# Mutating a minibinder against a SnoaL-like protein

The target is a SnoaL-like domain-containing protein from Flavobacteriaceae.

Target sequence: MNSVKKITEELLDYLGKRDLNNLINLFSKNIEWEIPGNVKNVDWLGKRSSKDEIKKNFNMLWSATEPLSVRINKIFIEDDEAVIAGAFSTKMVKTNKRVDSIFFIHIVIKNQKIIKYTLLEDSYAVSEALI

Starting binder sequence: SNNMTPEERERRRQYLRKENLETLEKMAAVMRGEVEGDLTEEEREEIFLGYAARHKEIVDELNQ

Co-folded model of the target and the binder:
């Protein structure tokens, strides 16, 4: 198993368990991080560049959401990169509204650490569910 | 933009939200191998990233 596949599998495991400390240790000190979306209305969306910022984002996301289900449909690995394709269902704690979305996580790995992380999802369904 | 009526602006936003969901569906199709032609894995990834870039462009406009 190459290191890209192992890191990708560890990422999914720690995300699913909400294991913040082990999750953060997968990332490089300096990171290109992005979750595109309604940045005016959703605090955990947008760009970040450090482990401390990412840790705060996961804390915000995880306190705002109750996971209902996750399905991983495909993992694509090429060279130093992986794309994870799946679907999630989550409930917003504030409103009790449910969001269903397909999603993609694109990562780039260098020196056995994630240096780029992008999550793509139906970000406007997320923002609508928060109100 | 500034020259749009409120109604035109709302129609543009609805169109963009629909197009944004379509980028996700296109990305899913690429990942499932439902793209025409004999593509290398590198070419497949390039197509995926093109839709991802379009997705981000639409999000940027919706944030205006």
């Amino acid at each position: 198993m190459n290191s890209v596949k192992k890191i990708t599998e560890e990422l999914l495991d720690y995300l699913g368990k909400r294991d913040l400390n082990n999750l953060i240790n997968l990332f490089s000190k300096n990171i290109e991080w992005e979750i595109p979306g309604n940045v005016k209305n959703v605090d955990w969306l947008g760009k970040r560049s450090s482990k401390d910022e990412i840790k705060k984002n996961f804390n915000m996301l995880w306190s705002a959401t109750e996971p209902l289900s996750v399905r991983i449909n495909k993992i694509f690995i090429e060279d130093d990169e992986a794309v994870i394709a799946g679907a999630f269902s989550t409930k917003m704690v504030k409103t009790n509204k449910r969001v269903d979305s397909i999603f993609f996580i694109h990562i780039v790995i260098k020196n056995q650490k994630i240096i780029k992380y992008t999550l793509l999802e139906d970000s406007y369904a997320v923002s609508e569910a928060l109100i | 933009s500034n020259n749009m009526t409120p109604e035109e602006r709302e129609r543009r936003r609805q169109y963009l939200r629909k197009e944004n969901l379509e980028t996700l569906e296109k990305m899913a199709a690429v990942m499932r191998g439902e793209v025409e032609g004999d593509l290398t894995e590198e070419e497949r990834e390039e197509i995926f990233l093109g839709y991802a870039a379009r997705h981000k462009e639409i999000v940027d406009e919706l944030n205006q």

Every structure here, and every gain, loss or neutral effect, is a computational estimate rather than a measurement.

## 1. A28R

A28R leaves predicted binding essentially unchanged, so the starting design remains the parent, the design to be mutated next. In binder helix 1, Ala28 rests against target Phe104, whereas the longer arginine reaches target Ile102, apparently an even exchange.

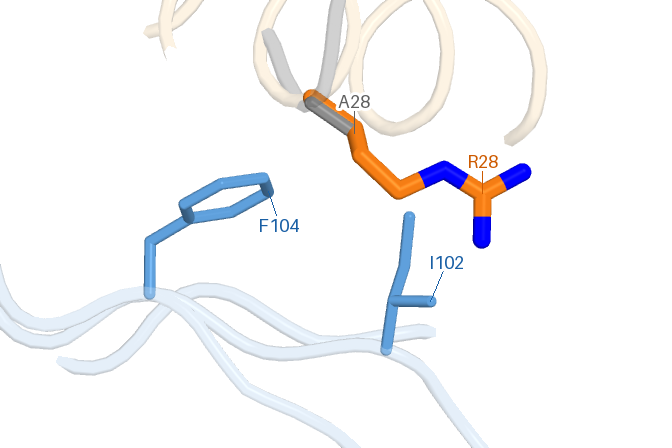
A28R beside target Ile102 and Phe104, with the old side chain gray, the new one orange and target residues blue. Each close-up shows one of several predicted models, with close polar atoms joined by dashes; the text counts only contacts that most of the models share.

## 2. R17Y

R17Y is predicted to improve binding, and this mutant becomes the parent. Arg17 in helix 1 forms a salt bridge with target Glu128; tyrosine instead lies against target Tyr124. The aromatic contact seems to outweigh losing both the salt bridge and a hydrogen bond from binder His55 to the target's Glu121 backbone.

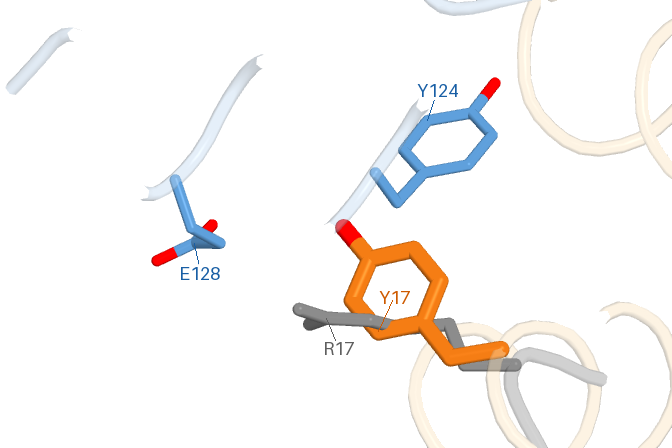
R17Y with target Tyr124 and Glu128.

## 3. E45Q+N63A

E45Q+N63A scores far below the parent. In helix 2, Glu45 touches target Phe76, while Asn63 hydrogen-bonds to target Gly37, Lys40 and Tyr124. The mutant cannot be placed reliably. Removing the Asn63 amide is a plausible cause, but the two mutations are not separated.

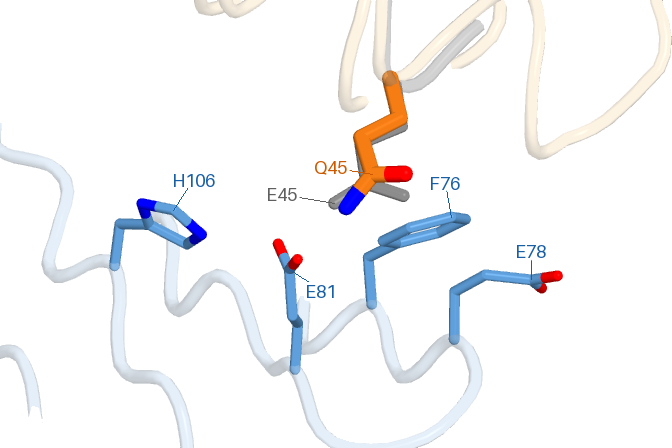
E45Q overlaid on the parent's pose, near target Phe76, Glu78 and Glu81.

## 4. F48R+L49N

Predicted binding is much weaker with F48R+L49N. In helix 2, Phe48 covers target Val83 and Phe104, and Leu49 meets target His106. No dependable binding arrangement emerges, probably because charged and polar side chains suit this largely hydrophobic strand surface poorly.

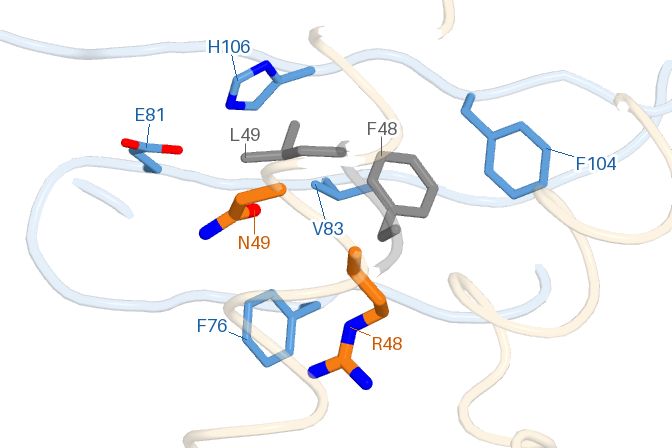
F48R+L49N overlaid on the parent's pose, near target Val83, Phe104 and His106.

## 5. V59T

V59T is a far poorer predicted binder. Threonine resembles valine in shape and keeps this helix 2 position against target loop residues Pro36 and Gly37. Binder His55 regains its hydrogen bond, but binder Leu62 and Asn63 lose their contacts with target Tyr124. Those losses, or the cost of burying a hydroxyl, may explain the decline.

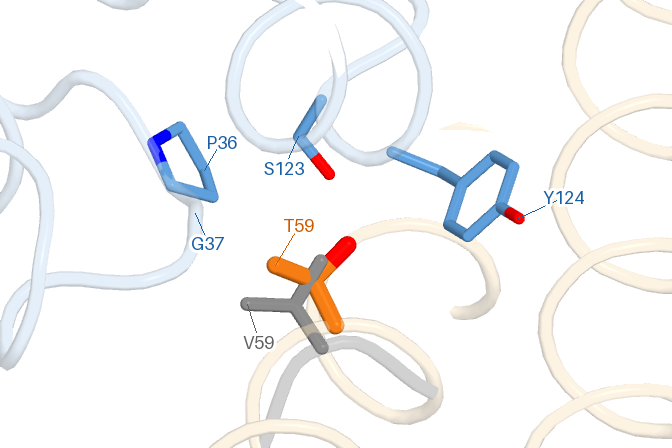
V59T with target Pro36, Gly37 and Tyr124.

## 6. L62A

L62A is predicted to impair binding severely. Leu62, late in helix 2, leans on target Tyr124. The mutant adopts a different pose, with Ala62 beside target Phe76, suggesting that leucine's bulk helps fix the binder's orientation.

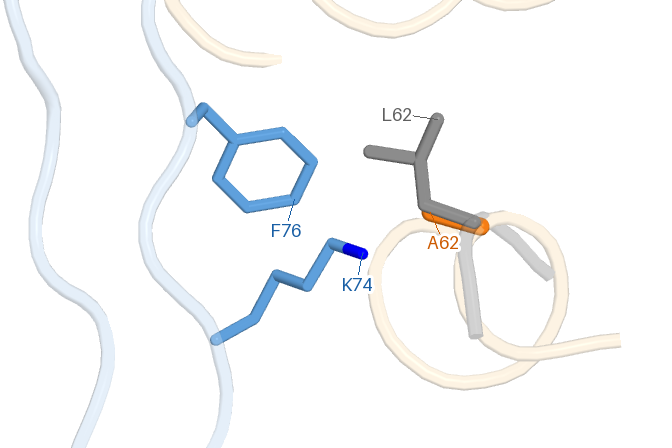
L62A near target Lys74 and Phe76, with the parent overlaid on the new pose.

## 7. V59L

V59L scores far below the parent. Leucine preserves the hydrophobic character of binder Val59, yet the mutant's placement is uncertain. The space beside target Pro36 and Gly37 may favor a compact side chain as well as a nonpolar one.

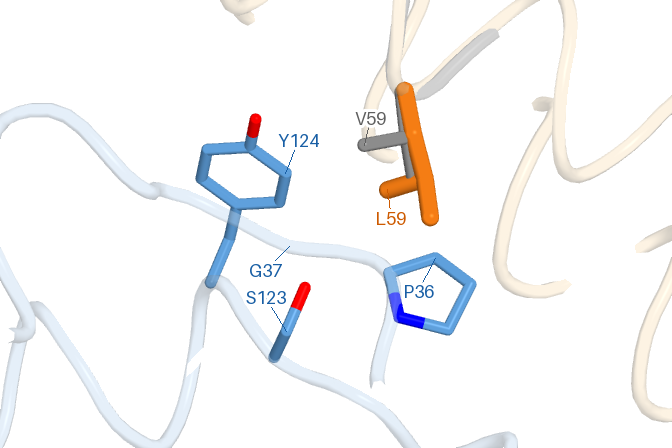
V59L overlaid on the parent's pose, near target Pro36 and Gly37.

## 8. N63I

With N63I, predicted binding is far weaker. Isoleucine cannot reproduce the side-chain hydrogen bonds of binder Asn63 to target Tyr124 and the Gly37 backbone, and no convincing complex results. This single mutation points to the amide as an anchor.

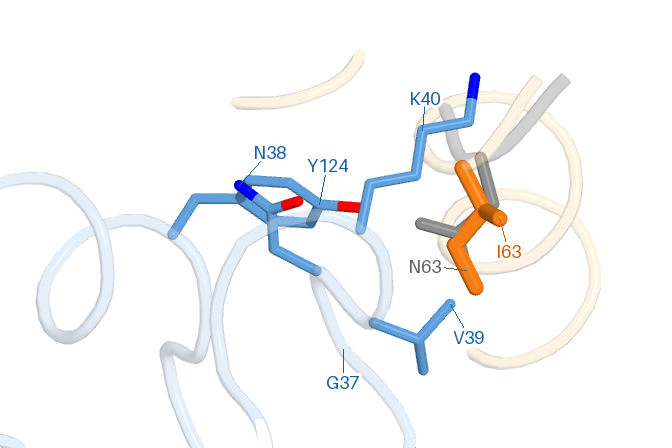
N63I overlaid on the parent's pose, near target Gly37, Lys40 and Tyr124.

## 9. N63S+Q64N

N63S+Q64N makes a much poorer predicted binder, with no trustworthy pose. The binder's terminal Gln64 only grazes target Lys40, so suspicion falls on position 63, without proof. Serine can hydrogen-bond but may be too short to bridge target Gly37 and Tyr124.

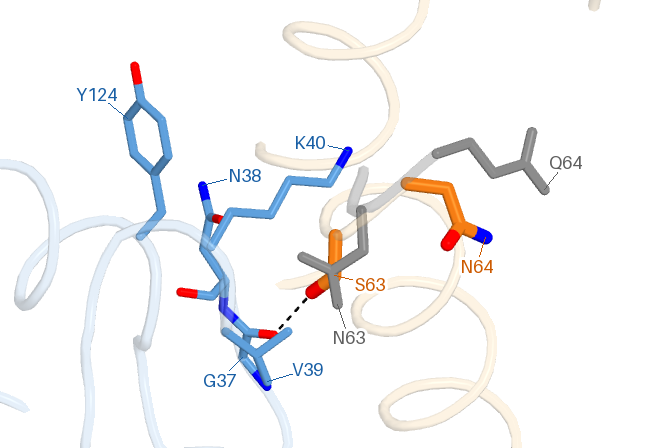
N63S+Q64N with target Gly37, Lys40 and Tyr124.

## 10. M27W+K56L

M27W+K56L is predicted to impair binding greatly. Met27 in helix 1 fits against target Phe104 and Leu120, while Lys56 in helix 2 touches target Pro36 and forms a salt bridge with target Glu34. The mutant has no well-defined placement; tryptophan's bulk, the lost charge or both could be responsible.

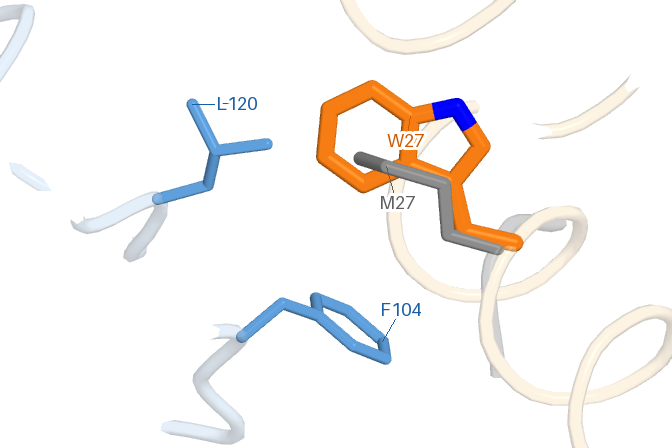
M27W overlaid on the parent's pose, near target Phe104 and Leu120.

## 11. E25D

E25D scores above the parent and is carried forward. Either acid at this helix 1 position only brushes target Ile102, so local contacts do not explain the gain. A subtle adjustment elsewhere may contribute, since binder Leu21 gains contact with target Asp122, and binder Lys56 settles against target Glu34.

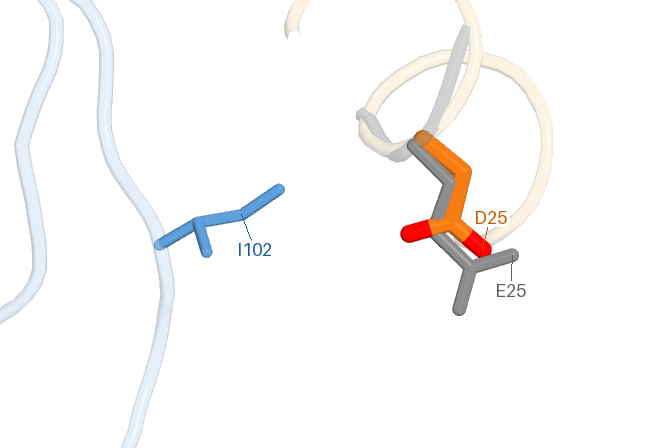
E25D with target Ile102.

## 12. E45L

Predicted binding is stronger with E45L, which joins the parent. Binder Glu45 touches target Phe76 but puts a negative charge near target Glu81. Leucine keeps the Phe76 contact and also lies against target Glu78 and Glu81. Reduced repulsion and broader packing probably help, although binder Met31 loses touch with target Lys74.

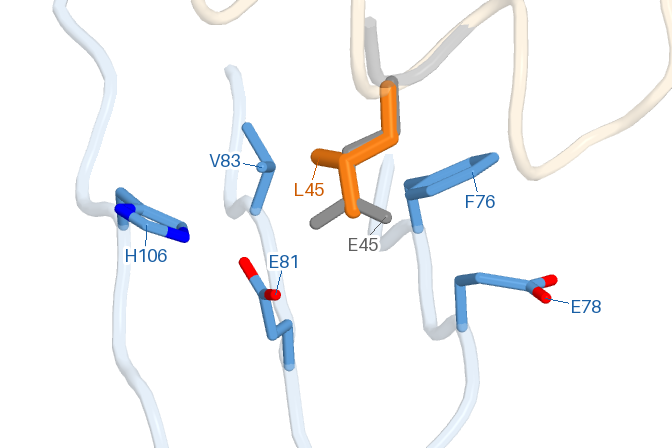
E45L with target Phe76, Glu78 and Glu81.

## 13. L21Y+M27F

L21Y+M27F is a far poorer predicted binder. In helix 1, Tyr21 largely loses leucine's contact with target Asp122, while Phe27 still meets target Phe104 and Leu120. Binder Leu24 and Ala28 lose target Leu120 and Phe104, respectively, and binder Glu42 and Lys56 approach like charges on the target. The two rings may push the helix out of its close fit.

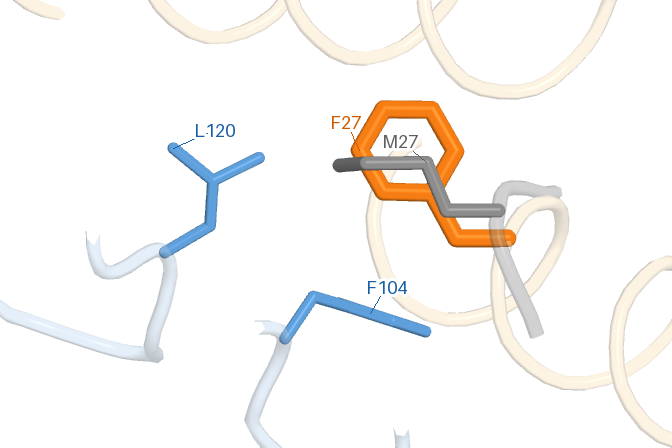
M27F with target Phe104 and Leu120.

## 14. A28S

A28S scores level with the parent and is not retained. Serine, like alanine, contacts target Phe104. Together with the neutral arginine mutant, this suggests that binder position 28 tolerates some variety in size and polarity.

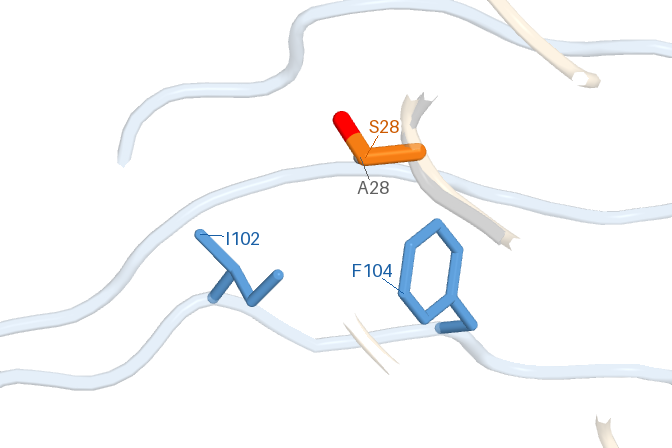
A28S with target Ile102 and Phe104.

## 15. L45P

L45P is predicted to impair binding. Proline keeps the contact with target Phe76 but gives up target Glu78 and Glu81, while binder Met31 regains target Lys74. Lacking a backbone amide hydrogen, proline may also disturb helix 2.

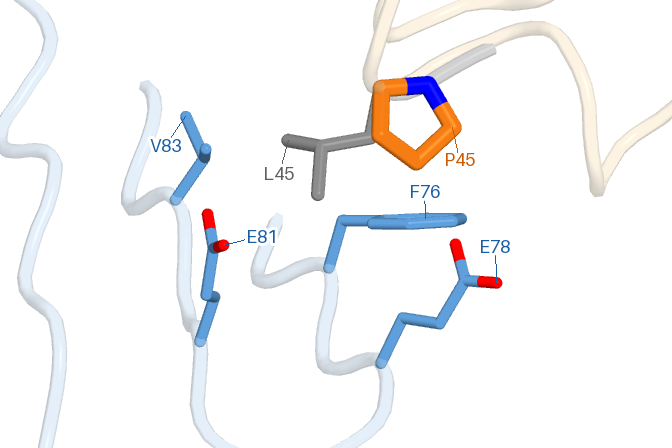
L45P with target Phe76, Glu78 and Glu81.

## 16. Y17K+N63A

Predicted binding is weaker for Y17K+N63A. Binder Lys17 trades the aromatic contact with target Tyr124 for a salt bridge to target Glu128, as the original arginine had. Binder Ala63 loses the bonds to target Gly37 and Lys40, and hydrogen-bonds to Tyr124 only through backbone. Either change could contribute.

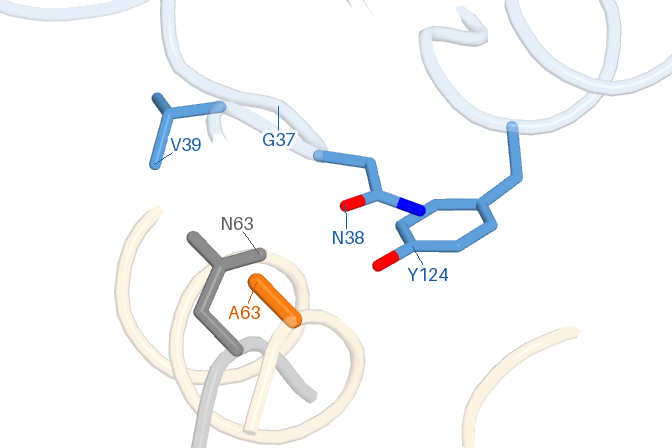
N63A with target Gly37 and Tyr124.

## 17. H55N+V59L

H55N+V59L scores below the parent. In helix 2, Asn55 scarcely reaches target Leu120, which histidine contacts, and binder Leu24 loses that partner too. Leu59 keeps target Pro36 but exchanges target Gly37 for Ser123. This fits a preference for valine, although the penalty is milder than for V59L alone in an earlier parent.

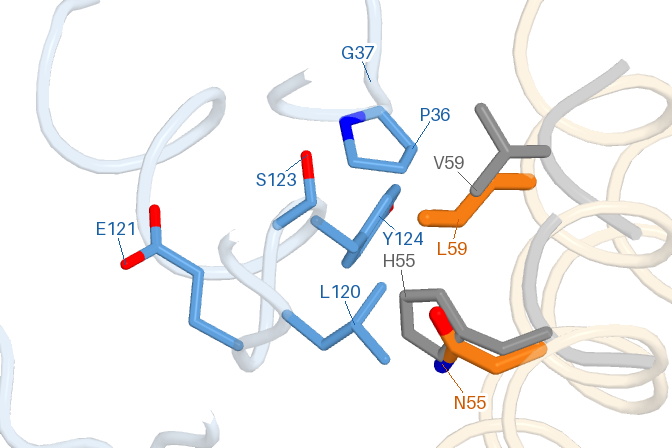
H55N+V59L with target Pro36, Gly37, Leu120 and Ser123.

## 18. M27F+N63E

M27F+N63E is a much poorer predicted binder, and its position on the target is unresolved. A rigid ring replaces flexible methionine beside target Phe104 and Leu120, and glutamate's charged side chain cannot donate hydrogen bonds near target Gly37 as asparagine can. Their separate costs are unknown.

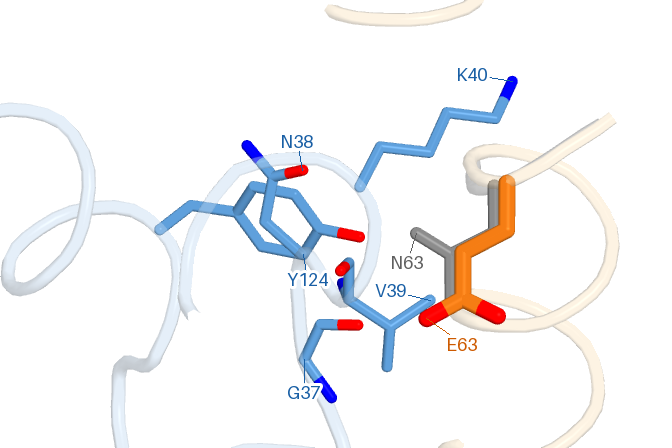
N63E overlaid on the parent's pose, near target Gly37, Lys40 and Tyr124.

## 19. N20F+R44E

N20F+R44E is predicted to improve binding, and both mutations are kept. In helix 1, Asn20 hardly meets target Tyr124, whereas phenylalanine lies against both Tyr124 and Asp122. Binder Tyr17 also gains packing and a hydrogen bond with target Asp122. In helix 2, Glu44 surrenders most of arginine's contact with target Phe76 but removes a positive charge near target Lys74. Added packing, relieved repulsion or both may account for the gain, despite binder Leu24 losing target Leu120.

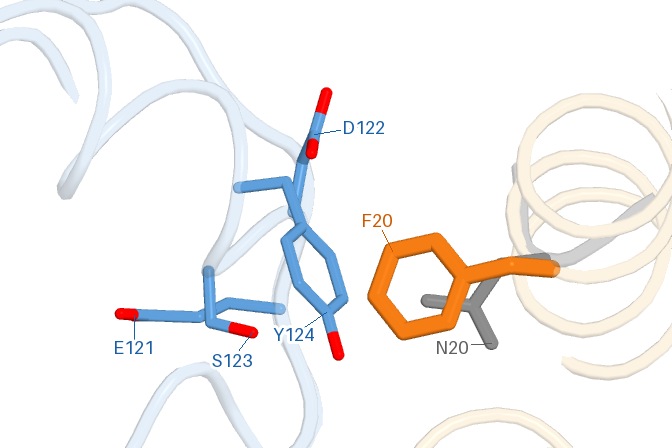
N20F with target Asp122 and Tyr124.

## What the predictions favor

The best design carries R17Y+N20F+E25D+R44E+E45L. It is a far better predicted binder than the starting design, and its interface is modelled with confidence.

Final sequence: SNNMTPEERERRRQYLYKEFLETLDKMAAVMRGEVEGDLTEEEELEIFLGYAARHKEIVDELNQ

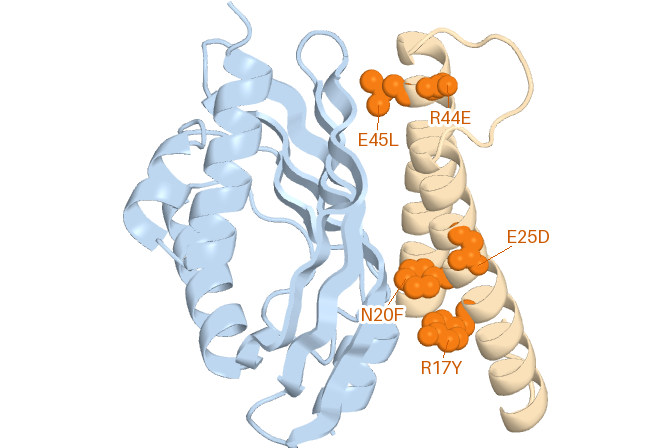
The final complex, with the target pale blue, the binder pale orange and side chains that differ from the start as orange spheres.

The predictions favor a hydrophobic binder face, made of Leu24, Met27, Met31, Phe48 and Leu49, over the target strands around Phe76, Val83, Phe104 and Leu120. Beside it, leucine suits binder position 45 better than an acid facing target Glu81. Around target Asp122 and Tyr124, the favored design has aromatic rings at binder positions 17 and 20 and leucines at 21 and 62, although Phe20 is tested only alongside Glu44. Along target Glu34 to Lys40, it retains the binder's salt-bridging Lys56, compact nonpolar Val59 and hydrogen-bonding Asn63.

The predictions argue against replacing binder Asn63, shortening Leu62, making Val59 larger or polar, or putting proline at 45. On the evidence of double mutants alone, they also disfavor aromatic rings at 27 and polar residues at 48 and 49.